# Mutating a nanobody against an acyl carrier protein

Target, acyl carrier protein from Rhabditomorpha: MVEDKLRRLTTFFTSKSFDEIDMGFSLENDINVDRGYFLEMMAGALTYHFGIETEASALEGFSTLQDIADYIASHQ

Starting nanobody (both chains are numbered sequentially): QVQLQESGGGLVQAGGSLRLSCAASGNIRGIWDQGWYRQAPGKERELVASILLKGSANYADSVKGRFTISRDNAKNTVYLQMNSLKPEDTAVYYCAAKVIYDDPSDPDTLEEYQYWGQGTQVTVSS

Folding the sequences together gives this model.
Amino acid sequence: MVEDKLRRLTTFFTSKSFDEIDMGFSLENDINVDRGYFLEMMAGALTYHFGIETEASALEGFSTLQDIADYIASHQ
Amino acid sequence: QVQLQESGGGLVQAGGSLRLSCAASGNIRGIWDQGWYRQAPGKERELVASILLKGSANYADSVKGRFTISRDNAKNTVYLQMNSLKPEDTAVYYCAAKVIYDDPSDPDTLEEYQYWGQGTQVTVSS
């Protein structure tokens, strides 16, 4: 599922546990890594793992993992 | 599987420079983080520098301003330029790569693998 895949990717990029991450996970407050770093990693993941060519700038306005999931759904 | 081949290590005097290379081969699609770790005798292996797919780099505090990591995508090779070397930089340097693969039997499952090179010795004499 897209949601579980995004949560698992977030564990790799932030070193947080899977249980610490739900779809309301804030990209602005509690990610414990640089926001720009995280968005670059996630853009790469959308491109490579979801086949959606994505730049980090496309994600700049997003606040939660759910926003990314909604973006994926609209581009598949 | 991914194979990593380091080169460029050796003996150098303090204040000198070396450039390490790490060539990646095999199933290299999905490599998202490459970097260098080092391990001195009796110490834990530690991150030195890493570089992301899009080119952003991260450095240990002890090497900031002296070491530069870079990537040549055409050659699937990552470099570590080490300037102003100190005896404290003496260690075995390991190339590493992180790869995330989709599980072909369960497309909702991702697996991360970390691959290592064999290591190259860097010795900085006073």
């Amino acid at each position: 599922m897209v949601e579980d895949k995004l949560r698992r990717l977030t564990t790799f990029f932030t070193s947080k546990s899977f249980d610490e991450i739900d779809m309301g996970f804030s990209l602005e407050n509690d990610i414990n890594v640089d926001r720009g770093y995280f968005l670059e990693m996630m853009a790469g993941a959308l491109t490579y793992h979801f086949g959606i060519e994505t730049e980090a700038s496309a994600l700049e306005g997003f606040s939660t993992l759910q926003d990314i999931a909604d973006y994926i759904a609209s581009h598949q | 599987q991914v194979q990593l081949q380091e080169s460029g290590g050796g003996l150098v005097q303090a204040g000198g420079s070396l450039r390490l290379s790490c060539a990646a081969s095999g199933n290299i699609r999905g490599i998202w983080d490459q970097g260098w770790y080092r391990q001195a005798p009796g110490k834990e292996r530690e991150l030195v520098a890493s570089i992301l797919l899009k080119g952003s780099a991260n450095y240990a505090d002890s090497v900031k301003g002296r070491f530069t990591i870079s990537r040549d995508n055409a050659k699937n090779t990552v470099y570590l330029q080490m300037n102003s070397l100190k005896p404290e930089d003496t260690a075995v340097y390991y190339c590493a790569a992180k790869v995330i693969y989709d599980d072909p039997s369960d497309p909702d499952t991702l697996e991360e693998y970390q691959y290592w090179g064999q290591g190259t010795q860097v010795t900085v004499s006073s």

All structures here were computed, and every verdict on binding is a prediction from a modeled interface, not a measurement.

## W32F + L52T + K98L + E112D

W32F + L52T + K98L + E112D gave a much better predicted binder than the starting nanobody, which could not be placed reliably on the target. In CDR1, Phe32 lay against the target's Phe13, Met41, Gly44, Ala45 and His49, a largely nonpolar patch suited to an aromatic ring. In CDR2, Thr52 met target Tyr37 and Met41 and hydrogen-bonded to Glu40. In CDR3, Leu98 grazed target Phe12 and Met41, while Asp112 rested on Phe12. No single mutation could be credited, and all four entered the incumbent, the best design so far.

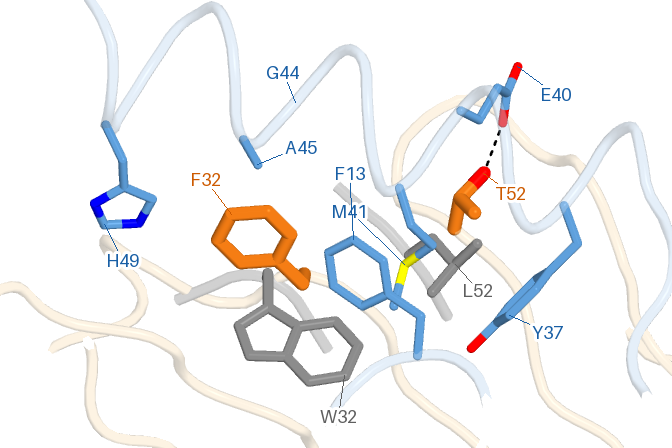
W32F and L52T near target Phe13, Tyr37, Glu40, Met41 and His49, with old side chains gray, new ones orange and target residues blue. Dashes in these pictures mark polar contacts in a single prediction; the text counts only contacts that most of the models share.

## K54Y + S56N + A57I + L98M

With K54Y + S56N + A57I + L98M, the design was a much poorer predicted binder than the incumbent and had no dependable placement. In CDR2, Lys54 had formed a salt bridge with target Glu55, and Ser56 had hydrogen-bonded to target Glu40. The nanobody's Ala57 and Leu98 had made only light contact. Tyrosine cannot replace a positive charge, though any of these mutations might have contributed.

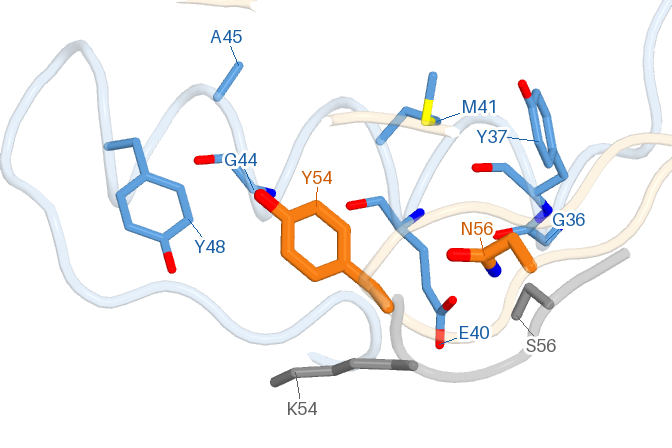
K54Y and S56N laid onto the earlier design's pose, near target Tyr37, Glu40 and Met41.

## D33S

D33S produced a better predicted binder and became the incumbent. Like the aspartate before it, CDR1's Ser33 hydrogen-bonded to target Tyr37 and sat against Tyr37 and Met41, so the contacts did not explain the gain. Plausibly, serine kept the bond without the cost of burying a charge.

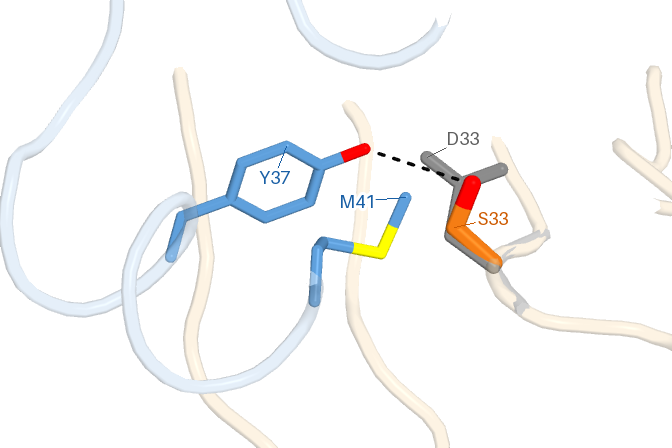
D33S beside target Tyr37 and Met41.

## S33A

S33A made the nanobody a much poorer predicted binder, with no reliable binding geometry. Alanine is serine without its hydroxyl, so the result suggested that the hydrogen bond to target Tyr37 helped anchor the complex.

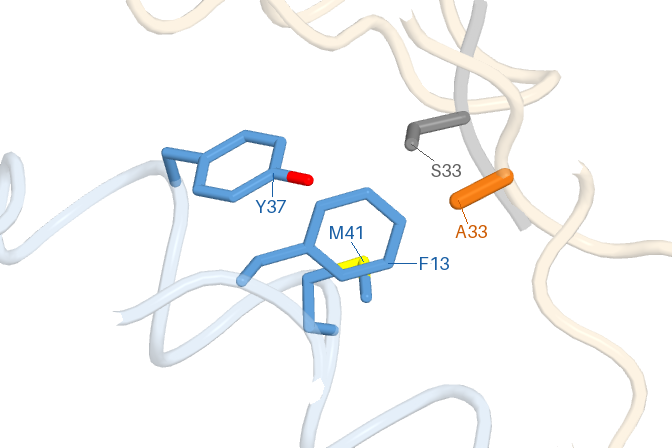
S33A with target Phe13, Tyr37 and Met41.

## T52K + I100G + T109Q + D112Y

A much poorer predicted binder came from T52K + I100G + T109Q + D112Y, and its position on the target was uncertain. CDR3's Ile100 had nestled among target Leu9, Phe12, Phe13 and His49, a hydrophobic contact that glycine cannot supply. Thr52 had bonded to target Glu40, while Thr109 and Asp112 had leaned on target Arg8 and Phe12, respectively. Losing isoleucine was a plausible cause, but was not tested alone.

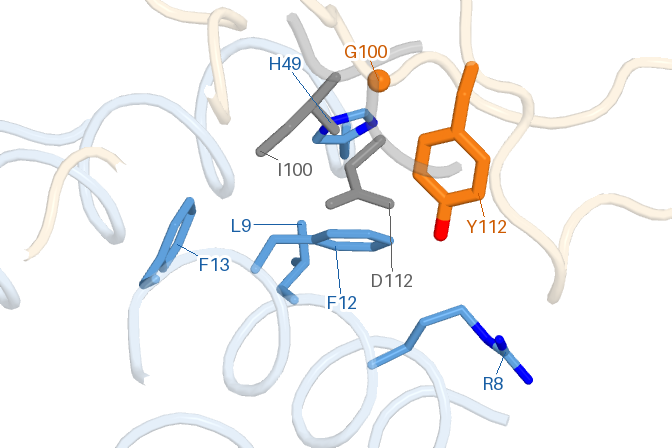
I100G and D112Y near target Arg8, Leu9, Phe12, Phe13 and His49.

## S33I

The S33I design was a much poorer predicted binder and could not be positioned with confidence. Isoleucine offered more nonpolar surface for target Met41 but no hydrogen bond for Tyr37. Alongside alanine, it suggested that this site needed a polar group more than hydrophobic bulk.

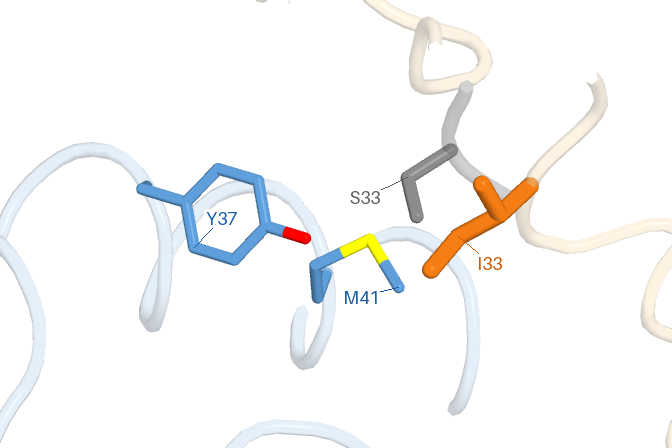
S33I next to target Tyr37 and Met41.

## I51V

I51V was about as good a predicted binder as the incumbent, which stayed in place. Both side chains at this CDR2 position only brushed target Tyr37, which may be why trimming a carbon mattered little. Nanobody Asn58 lost its packing against target Asp34 without evident cost.

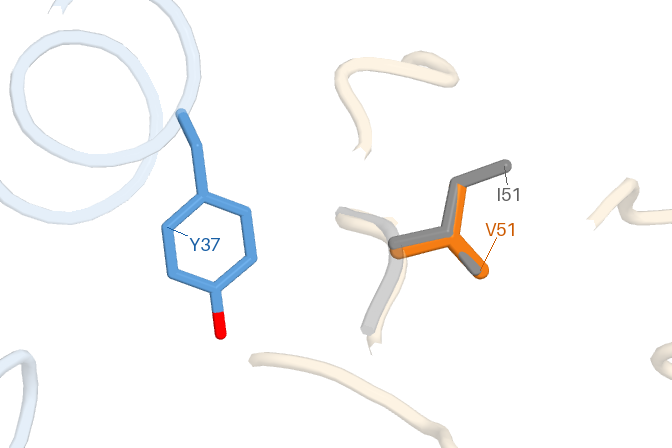
I51V near target Tyr37.

## D102A

D102A left predicted binding essentially unchanged and was not kept. CDR3's Asp102 had hydrogen-bonded to target His49, whereas alanine merely grazed it. Hydrogen bonds vary in worth, and this one may have gained little over bonding to water.

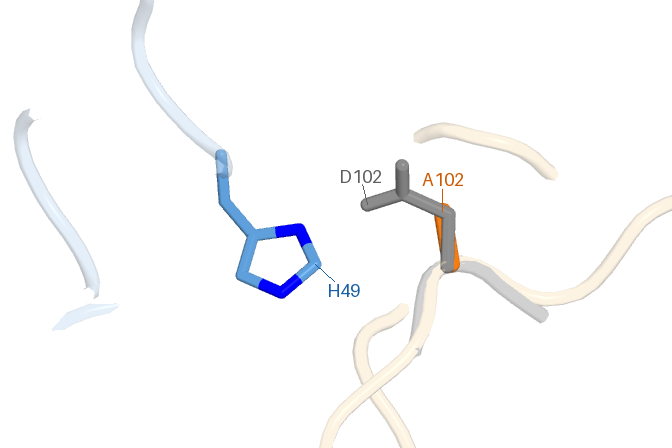
D102A beside target His49.

## L110F

L110F yielded a poorer predicted binder. CDR3's Leu110 had lain against target Lys5, Leu9 and His49. Phenylalanine kept those partners, reached Phe12 and Phe50, and made a backbone hydrogen bond to Arg8. The added contacts did not account for the decline, though the rigid ring may have fitted less comfortably than leucine.

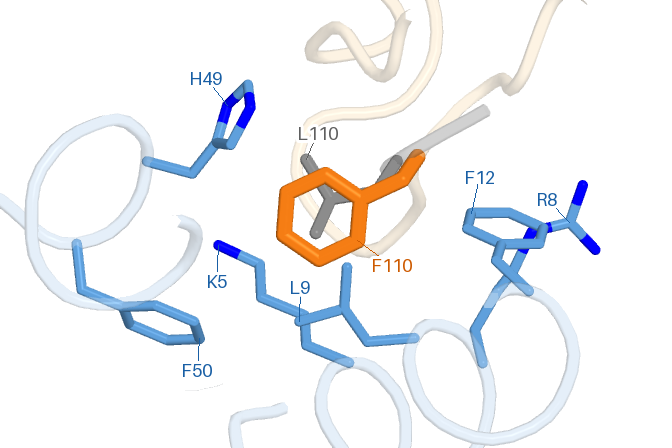
L110F among target Lys5, Arg8, Leu9, Phe12, His49 and Phe50.

## F32L + D112K

The pair F32L + D112K was a much poorer predicted binder. Leu32 occupied much the same target patch as phenylalanine but traded His49 for Tyr48. Nanobody Ser33 lost its hydrogen bond and packing with target Tyr37, and Asn58 slipped from target Asp34. Lys112 still rested on target Phe12, so the disturbance seemed more likely to have started in CDR1.

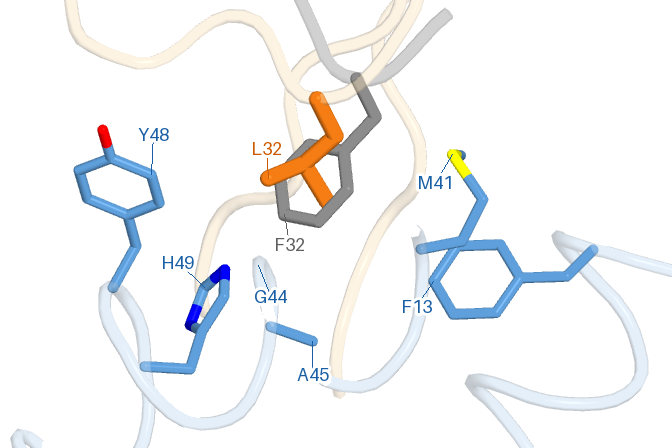
F32L with target Phe13, Met41, Gly44, Ala45, Tyr48 and His49.

## L98N

L98N resulted in a much poorer predicted binder, for which no convincing arrangement emerged. CDR3's Leu98 had only skimmed target Phe12, Phe13 and Met41, so direct contact hardly explained a loss this large. Asparagine's polar amide may have suited those oily surroundings badly, or altered the loop's shape.

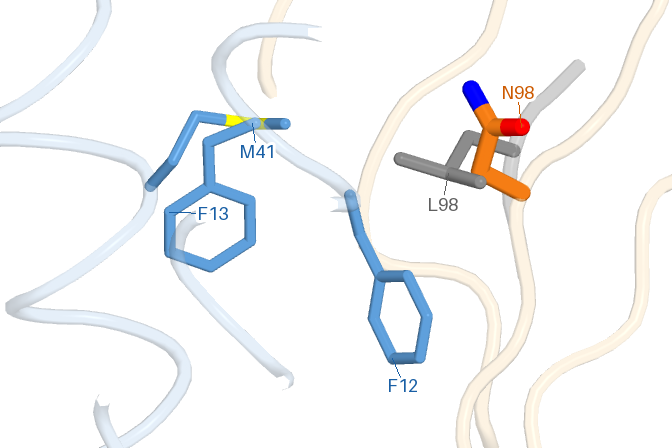
L98N near target Phe12, Phe13 and Met41.

## T109I + D112K

T109I + D112K gave a better predicted binder, and both mutations joined the incumbent. Ile109 touched target Arg8 more lightly than threonine had, and Lys112 lay on target Phe12 as aspartate had. These contacts left the gain unexplained, although lysine's long, positively charged side chain can suit an aromatic ring. Because D112K was tolerated here, F32L looked the likelier cause of the earlier pair's decline.

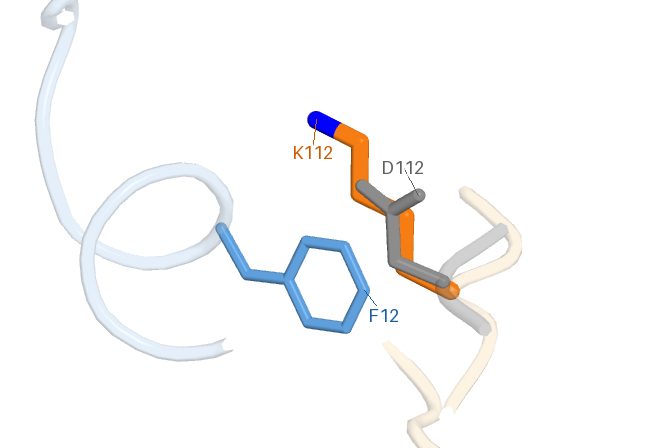
D112K beside target Phe12.

## F32Y + S56D + D108T + I109L

Combining F32Y + S56D + D108T + I109L made a much poorer predicted binder, and the nanobody shifted on the target. Tyr32 gained a hydrogen bond to target His49, but its neighbor Ser33 lost hold of target Tyr37 and Met41. Asp56 put a negative charge near target Glu40, where serine had made hydrogen bonds, and probably repelled it. In CDR3, Thr108 remained marginal near target Lys5, and Leu109 lost the faint contact with Arg8. Either the CDR1 or the CDR2 mutation could have driven the shift.

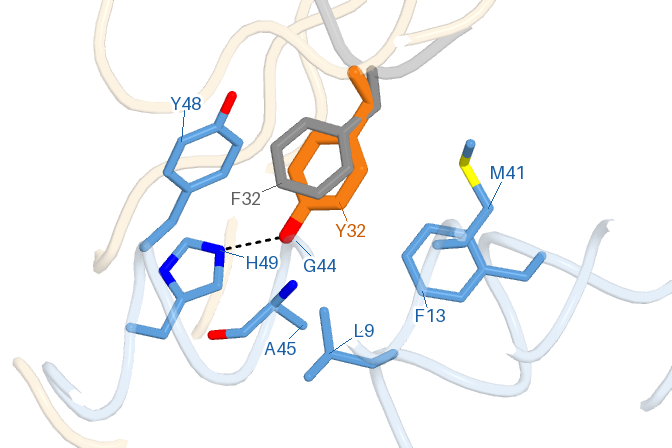
F32Y among target Phe13, Met41, Gly44, Ala45, Tyr48 and His49.

## S33M + S56K

S33M + S56K was a much poorer predicted binder. Met33 still touched target Tyr37 but gave up the hydrogen bond and the contact with Met41. Lys56 lay along target Gly36, Tyr37 and Glu40 without serine's hydrogen bonds, and it formed no salt bridge despite the opposite charge. Nanobody Ser50 and Asn58 also lost contacts around target Tyr37, Val33 and Asp34. Long side chains seemed ill suited to this closely fitted region, though the two effects could not be separated.

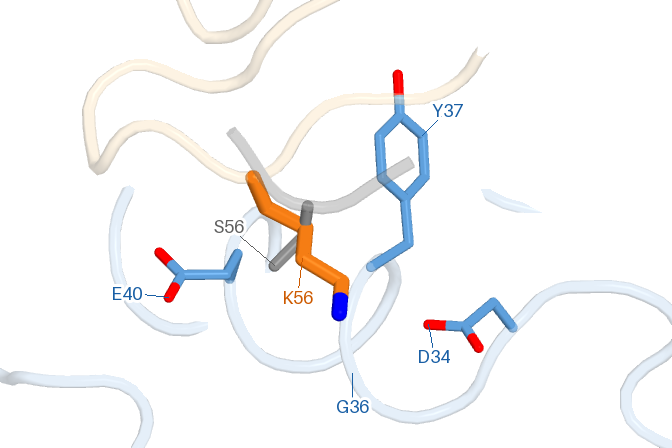
S56K near target Asp34, Gly36, Tyr37 and Glu40.

## I51W + G55K

With I51W + G55K, the nanobody became a much poorer predicted binder. These CDR2 positions had lightly touched target Tyr37 and Glu40, respectively, and neither replacement kept a stable contact. Nanobody Lys54 found new partners in target Gly44 and Thr54, but Ser33 came away from target Tyr37 and Met41. A bulky tryptophan or the loss of a flexible glycine may have reshaped the loop and disturbed its neighbors.

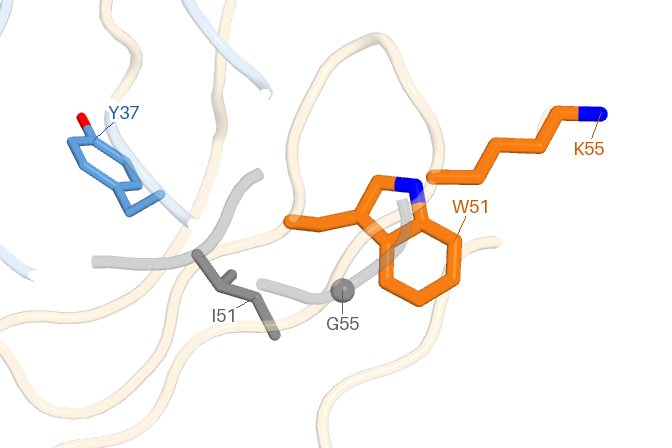
I51W and G55K with target Tyr37.

## S33G + Y101S + L110V + K112L

S33G + Y101S + L110V + K112L produced a much poorer predicted binder. Gly33 lost the bond to target Tyr37, and Ser101 gave up a faint contact with target His49. The shorter Val110 touched target Lys5 and Arg8 but no longer reached Leu9 or His49, while Leu112 stayed on target Phe12. The nanobody's Phe32 and Ile100 lost some packing too, so the weakening spanned CDR1 and CDR3 and could not be assigned to one mutation.

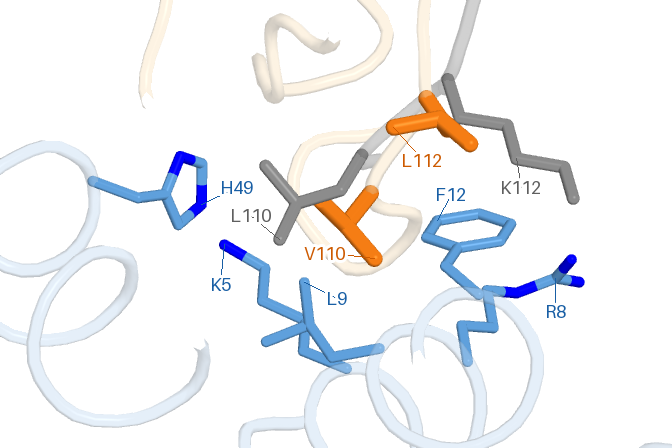
L110V and K112L near target Lys5, Arg8, Leu9, Phe12 and His49.

## The best design and what the target wants

The best design carried W32F + D33S + L52T + K98L + T109I + E112K relative to the start. It was a much better predicted binder than the starting nanobody, with a moderately confident modeled interface.

Final sequence: QVQLQESGGGLVQAGGSLRLSCAASGNIRGIFSQGWYRQAPGKERELVASITLKGSANYADSVKGRFTISRDNAKNTVYLQMNSLKPEDTAVYYCAALVIYDDPSDPDILEKYQYWGQGTQVTVSS

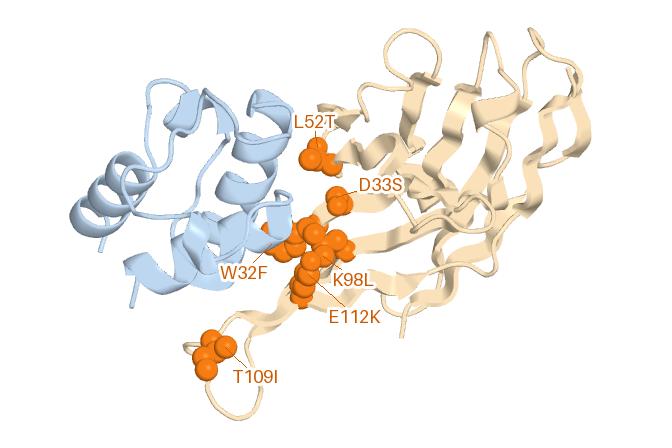
The whole final complex, with the target pale blue, the nanobody pale orange and side chains that differ from the start as orange spheres.

The predictions favored hydrophobic side chains against the target's helices: Phe32 over Met41, Gly44, Ala45 and His49, Ile100 against Leu9, Phe12 and Phe13, and Leu110 beside Lys5 and Leu9. Nanobody Leu98 mattered despite its light contact. Lys112 lay on target Phe12, although its benefit was never separated from that of Ile109.

Around target Tyr37 and Glu40, the predictions favored small hydroxyl-bearing residues. The evidence was clearest for nanobody Ser33, whose hydrogen bond to Tyr37 was shared by Ser50, while Thr52 and Ser56 bonded to Glu40. Nanobody Asn58 held the backbone of target Asp34, and salt bridges linked nanobody Lys54 to target Glu55 and nanobody Glu111 to target Arg8. Valine at nanobody position 51 and alanine at 102 were tolerated.

The changes to avoid, on these predictions, were a nonpolar residue at nanobody position 33, asparagine at 98 and phenylalanine at 110. Evidence from combined mutations also argued against replacing Phe32, charging position 56, shrinking Ile100 or Leu110, and adding bulk to CDR2.